The target is a DUF4031 domain-containing protein from Burkholderiaceae.

Target sequence: MTVYVDDMYRYQVGRLGRMKMSHLIADTTDELLAMVRAIGVNPKWIQHAGTGDEHFDIALSKRAAAIAAGAVPVTYRQCGAMNKRRKVTGSLGSPNDAIEWLENFVAGRRKSRAPASITPVSPNNSS

Starting antibody Fv, numbered sequentially along each chain: VH: QVQLVQSGAEVKKPGASVKVSCKAFGYTFLLYYIHWVRQAPGQGLEWVGWILPDPGVTNYAQKFQGRVTMTRDTSISTAYMELSRLRSDDTAVYYCARLEPRRLNFGIWGQGTMVTVSS VL: DIQMTQSPSSVSASVGDRVTIACRASESVLSFLNWYQQRPGKAPQLLIYAASNLHSGVPSRFSGSGSGTDFTLTINSLQPEDFATYYCQQYYNLPWTFGGGTKLEIK

The predicted pose of the binder on its target:
Amino acid sequence: MTVYVDDMYRYQVGRLGRMKMSHLIADTTDELLAMVRAIGVNPKWIQHAGTGDEHFDIALSKRAAAIAAGAVPVTYRQCGAMNKRRKVTGSLGSPNDAIEWLENFVAGRRKSRAPASITPVSPNNSS
Amino acid sequence: QVQLVQSGAEVKKPGASVKVSCKAFGYTFLLYYIHWVRQAPGQGLEWVGWILPDPGVTNYAQKFQGRVTMTRDTSISTAYMELSRLRSDDTAVYYCARLEPRRLNFGIWGQGTMVTVSS
Amino acid sequence: DIQMTQSPSSVSASVGDRVTIACRASESVLSFLNWYQQRPGKAPQLLIYAASNLHSGVPSRFSGSGSGTDFTLTINSLQPEDFATYYCQQYYNLPWTFGGGTKLEIK
């Protein structure tokens, strides 16, 4: 079972009123649902089922329960990169190389989308 | 070595309560669920519920809701299951088991505690 | 609750025989099914996890198969130590539930 939980709770975007929330994602829908049932989270709260954005939002106490059931902690940025990789390739892949993968993917798309008639003369093309 | 050691057999009358202990050895007690499973004499296995020692959250099978309480003492790496308002059909061997993360199975079991409820 | 039904409830067999034990769930549990062996007077021991995966140290004469509602434990070439009671257990939804058991006896 390969289930991941991020650290969104650390940031303002993770606030839901007084609750601190994190994302729970998995390689497959079946693994995700098995995890949430095991930790006592209602499966009906699934977000974006069947898509590359499929996840649950879980509170801190359920985050602890997920980790004790075998979920792998990842960063908020790793989770976002893994979700993008799944949308593009069909697989979350490893957290360890997810951010580098995303950086390379974005750089490749910028090169392929640059018009041939537009050549920046400045070395600093990104600012 | 990883093991779970349970308290000794108990004989109780109907209406009483029993508290069974499960002491963990050889691993970090706080990081693993402890599940409780019982087995009536000559019968199959029945899941009672779980406790996660940190922070002490529990989940009970509906059949036992209101009669079972699972607790722990983290200073001595010990989980407890208390069953109240005992009846004769609560006579069983009570096991604690450690949940294996990711695979979600019981690879480590206590030796069992026989609880006999008779008038 | 998900009901788990095992058949047969008991079977007599000889050393060297092949035995098949069936487990049926009242609704799909996908592949979230474990098998346990219990010798008399002992705690259960894990044999198979996720329907078909052998637990570490379990002999290769044991195998599991199935998904959804129908599962099978097979023991090839029975050994004297295999005479025990066998339980399936679903972990698809709480409460987690066990089959009624299959007692394997020496003939």

Every structure, gain, loss and tie described here is computed rather than measured.

In the first candidate, heavy-chain arginine 102 to serine sharply lowers predicted binding. Arg102, in CDR-H3, makes a backbone-to-backbone hydrogen bond with target Ala69, and with serine the Fv has no reliable placement on the target. Serine has the same backbone groups, so the hydrogen bond alone doesn't explain the loss.

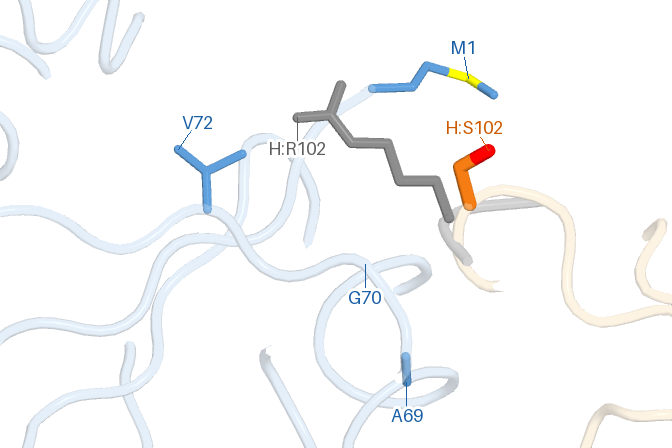
Heavy-chain arginine 102 (gray) to serine (orange), with target Met1, Ala69, Gly70 and Val72 in blue. These views use one predicted model apiece and draw its polar contacts as dashes; the text counts only contacts that most of the models share.

With light-chain asparagine 93 to glutamine, computed binding comes out far weaker than for the best design so far, still the starting Fv. Asn93 in CDR-L3 rests against target Arg37, whereas the mutant gives no trustworthy complex. The amide is retained, which suggests that the extra length is the problem.

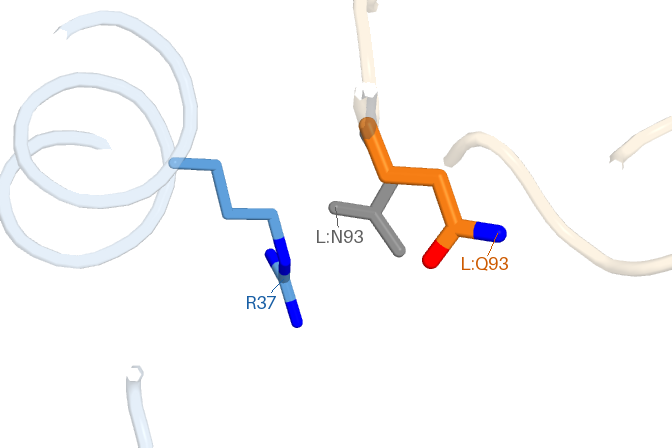
Light-chain asparagine 93 to glutamine, beside target Arg37.

Taken on its own, light-chain tyrosine 92 to phenylalanine appears to strongly disfavor binding in the model. Tyr92, also in CDR-L3, lies against target Arg37 and hydrogen bonds to it. Without the hydroxyl, the docking becomes uncertain, so a bare ring of this size may offer too little to hold the loop there.

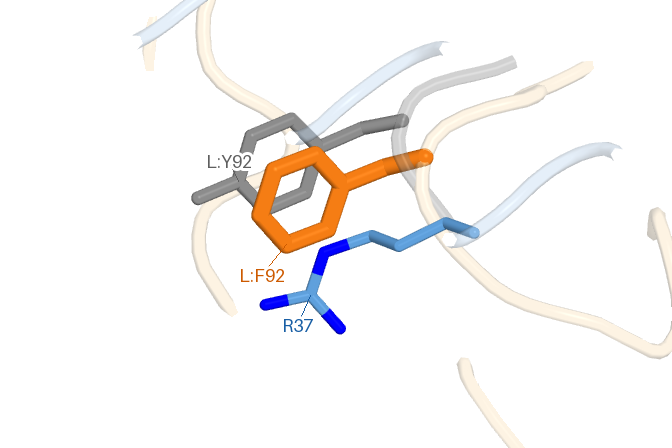
Light-chain tyrosine 92 to phenylalanine, beside target Arg37.

The predicted affinity conferred by light-chain tyrosine 92 to tryptophan far exceeds that of the best design so far. Where tyrosine reaches only target Arg37, tryptophan spreads across Asp30, Leu33, Ala34 and Arg37, along one face of a helix. That broader cover probably more than repays the loss of the hydroxyl. This mutation is carried forward.

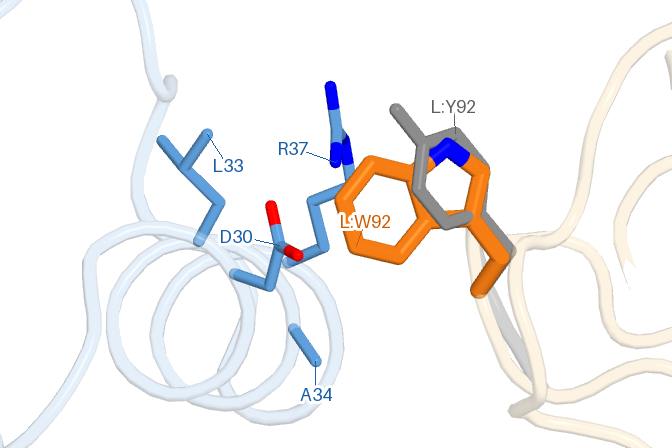
Light-chain tyrosine 92 to tryptophan, with target Asp30, Leu33, Ala34 and Arg37.

Heavy-chain leucine 52 to tryptophan yields a candidate expected to grip the target much less firmly than the best design so far. Leu52 in CDR-H2 sits against target Ala65 and Ala68, and the mutant has no convincing binding mode. Small alanines let the helix come close, plausibly leaving no room for an indole.

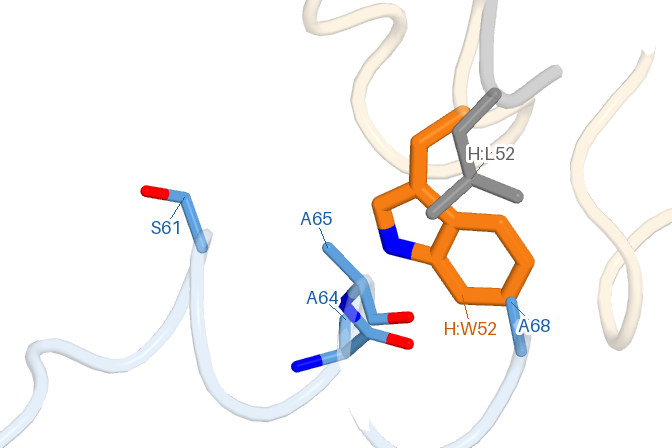
Heavy-chain leucine 52 to tryptophan, with target Ser61, Ala64, Ala65 and Ala68.

Back in CDR-H3, heavy-chain arginine 102 to glycine greatly lowers modelled binding. The complex with its backbone hydrogen bond to target Ala69 is no longer predicted with confidence. Glycine may loosen the loop, but serine does badly too, so the likelier common cause is losing the long, charged side chain.

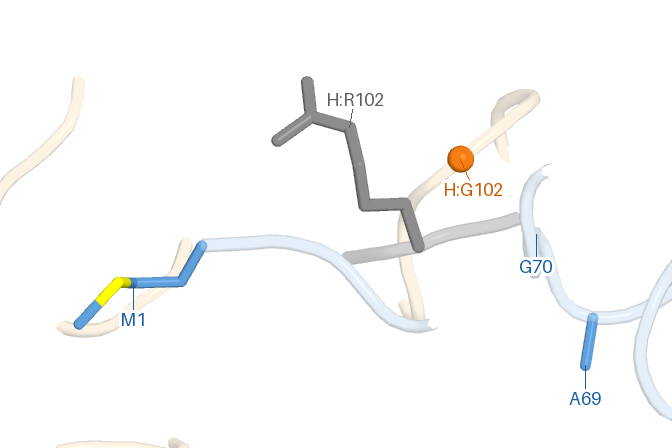
Heavy-chain arginine 102 to glycine, with target Met1, Ala69 and Gly70.

With heavy-chain valine 57 to glutamate, predicted binding comes out stronger than for the best design so far. Val57 in CDR-H2 has no consistent contact with the target, while the longer, negatively charged glutamate forms a salt bridge with target Lys62. The gain most likely comes from giving an idle position a charge partner, and Glu57 is kept.

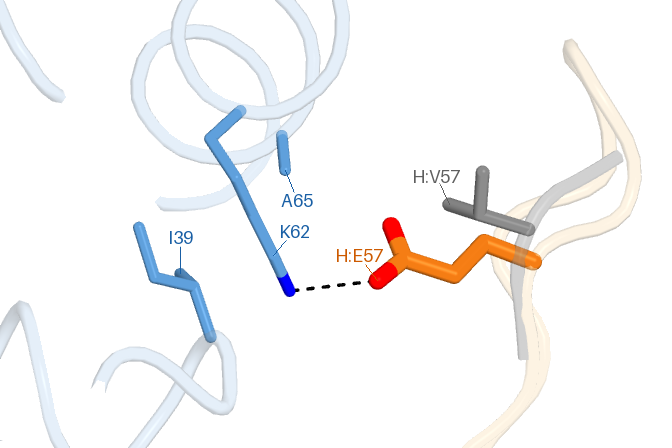
Heavy-chain valine 57 to glutamate, with target Ile39, Lys62 and Ala65.

By itself, heavy-chain leucine 104 to valine appears to weigh heavily against computed binding. Leu104 in CDR-H3 touches target Ala69, and with valine no dependable complex emerges. Valine is still hydrophobic, but it is shorter and branches closer to the backbone, so reach or shape may be what is missing.

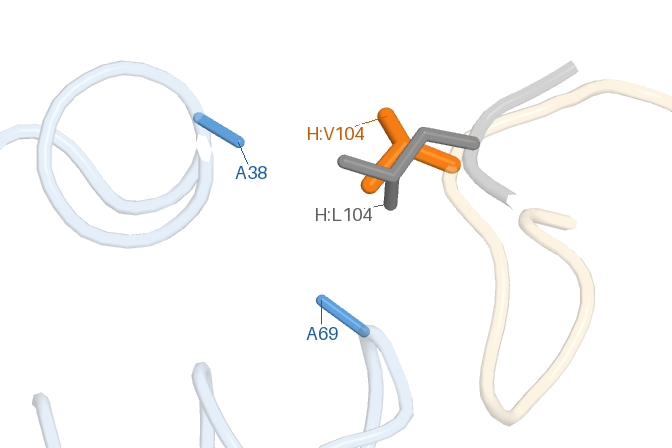
Heavy-chain leucine 104 to valine, with target Ala38 and Ala69.

The expected affinity with heavy-chain glutamate 57 to tryptophan trails that of the best design so far. The ring settles against target Ser61, Lys62 and Ala65, but the salt bridge to Lys62 is gone. At this spot, matching the charge seems to be worth more than covering extra surface.

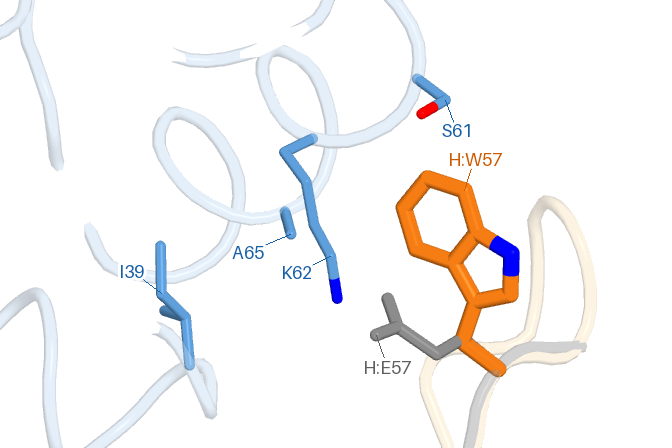
Heavy-chain glutamate 57 to tryptophan, with target Ile39, Ser61, Lys62 and Ala65.

Light-chain tryptophan 92 to tyrosine, a return to the starting residue, yields a binder predicted to hold the target far less firmly. Its footprint shrinks from target Asp30, Leu33, Ala34 and Arg37 to Arg37 alone. This supports the idea that covering the helix matters, even with heavy-chain Glu57 in place, and Trp92 stays.

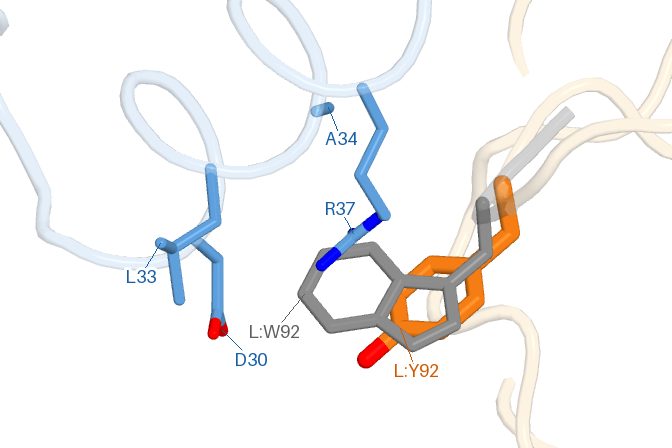
Light-chain tryptophan 92 to tyrosine, with target Asp30, Leu33, Ala34 and Arg37.

In the same loop, light-chain leucine 94 to phenylalanine lowers computed binding by a wide margin. Leucine contacts target Arg37, and phenylalanine contacts both Arg37 and Ala38. The contacts don't account for the drop, a reminder that touching more residues need not mean a better fit.

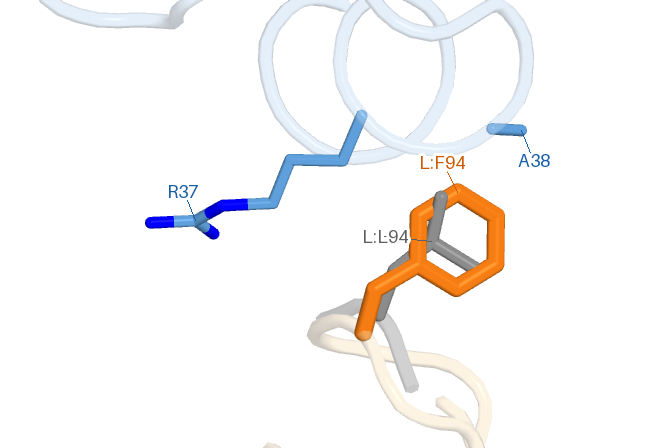
Light-chain leucine 94 to phenylalanine, with target Arg37 and Ala38.

With light-chain leucine 30 to valine, modelled binding comes out stronger than for the best design so far. Either residue at this CDR-L1 position leans on target Asp30. The difference shows up elsewhere, as heavy-chain Leu104 and light-chain Phe32 both gain contact with target Met1. Perhaps the smaller side chain lets the Fv seat a little differently. Val30 is carried forward.

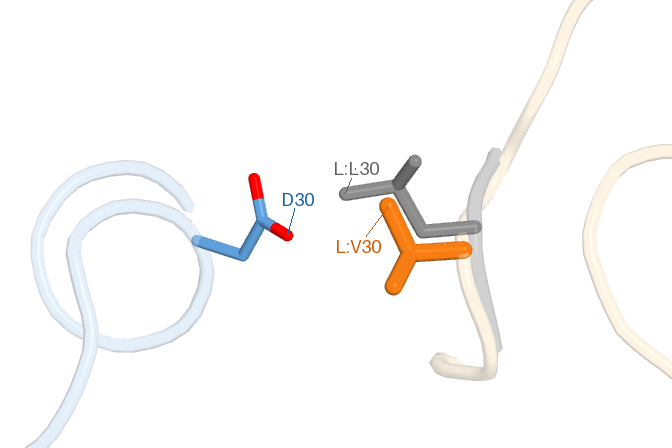
Light-chain leucine 30 to valine, beside target Asp30.

Taken alone, heavy-chain leucine 104 to histidine appears to strongly disfavor predicted binding. Leu104 now lies against target Met1 and Ala69, while the histidine candidate cannot be placed with any certainty. A polar ring probably suits these nonpolar neighbours poorly. Together with the valine result, this suggests that both shape and hydrophobicity count here.

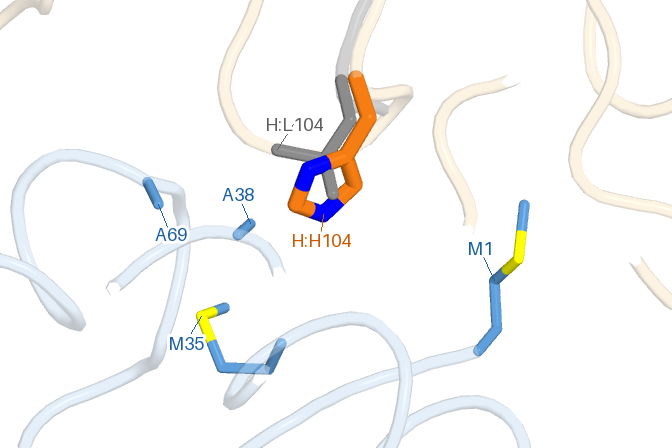
Heavy-chain leucine 104 to histidine, with target Met1, Met35, Ala38 and Ala69.

The computed affinity conferred by light-chain valine 30 to threonine roughly equals that of the best design so far. Threonine has nearly valine's shape and keeps the contact with target Asp30. Compact size therefore seems more important here than polarity. With no clear gain, Val30 stays.

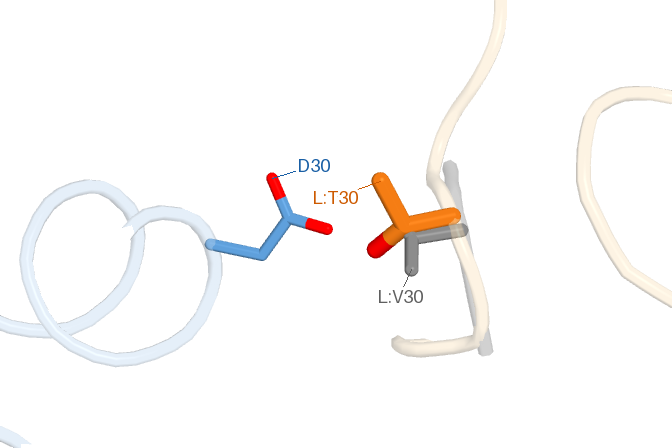
Light-chain valine 30 to threonine, beside target Asp30.

Heavy-chain arginine 102 to lysine yields a candidate expected to grip the target about as firmly as the best design so far. Lysine preserves the backbone hydrogen bond with target Ala69. Set against serine and glycine, this suggests that a long, positive side chain supports the arrangement, although these mutations don't separate length from charge. Arg102 is retained.

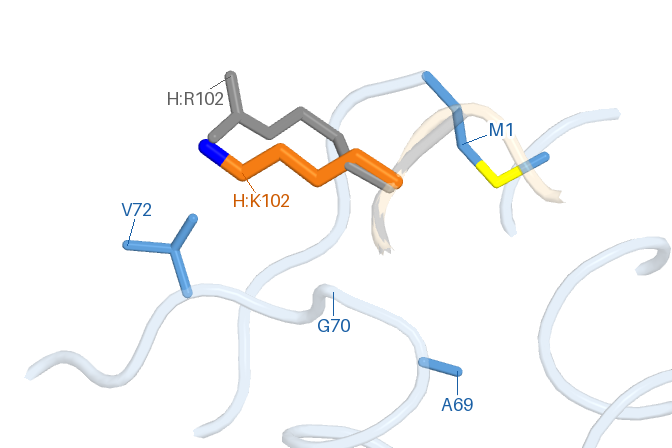
Heavy-chain arginine 102 to lysine, with target Met1, Ala69, Gly70 and Val72.

In CDR-L3, light-chain asparagine 93 to threonine keeps predicted binding about steady. Asparagine rests on target Arg37 and threonine only grazes it, while heavy-chain Arg102 picks up a contact with target Met1. Given the glutamine result in the starting Fv, staying short may matter more here than close contact. Asn93 remains.

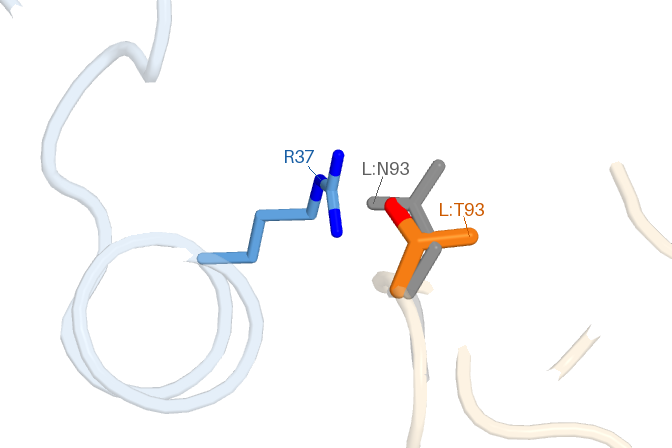
Light-chain asparagine 93 to threonine, beside target Arg37.

The best design overall combines light-chain tyrosine 92 to tryptophan, heavy-chain valine 57 to glutamate and light-chain leucine 30 to valine. It is predicted to bind far better than the starting Fv, and its interface is modelled with confidence.

Its sequence: VH: QVQLVQSGAEVKKPGASVKVSCKAFGYTFLLYYIHWVRQAPGQGLEWVGWILPDPGETNYAQKFQGRVTMTRDTSISTAYMELSRLRSDDTAVYYCARLEPRRLNFGIWGQGTMVTVSS VL: DIQMTQSPSSVSASVGDRVTIACRASESVVSFLNWYQQRPGKAPQLLIYAASNLHSGVPSRFSGSGSGTDFTLTINSLQPEDFATYYCQQYWNLPWTFGGGTKLEIK

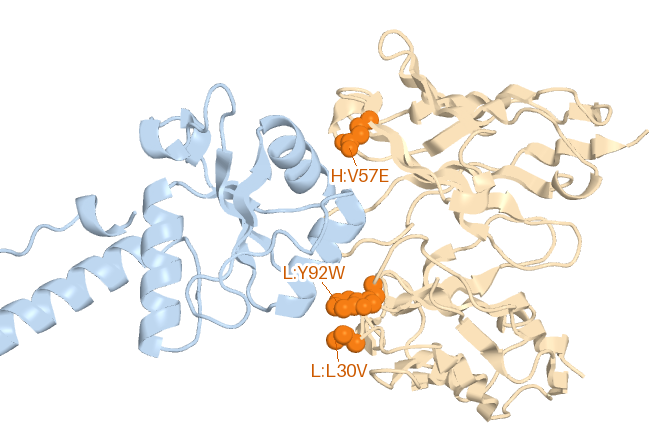
The whole final complex, with the target pale blue, the binder pale orange and the side chains that differ from the start as orange spheres.

Against this target, the predictions favor a light chain that covers the helix from target Asp30 to Ala38. Light-chain position 92 does best with tryptophan, which spans that face and, in the final model, also makes a backbone hydrogen bond to target Arg37. Light-chain Phe32 and Trp96 add aromatic contacts, though neither is varied. Nearby light-chain positions favor modest size: valine or threonine at 30, asparagine or threonine at 93, and leucine over phenylalanine at 94.

On the heavy chain, the predictions favor leucines at 52 and 104 against the nonpolar surface of target Ala65, Ala68, Ala69 and Met1. They also favor glutamate at 57 opposite target Lys62, and arginine or lysine at 102, where the backbone bonds to target Ala69. Heavy-chain Tyr33 and Trp50, also unvaried, hydrogen bond to the backbone of target Ala65 and Ala38 respectively.

The heavy-chain choices predicted to cost binding are tryptophan at 52 or 57, serine or glycine at 102, and valine or histidine at 104. On the light chain, the predictions argue against the smaller aromatic rings at 92, glutamine at 93 and phenylalanine at 94.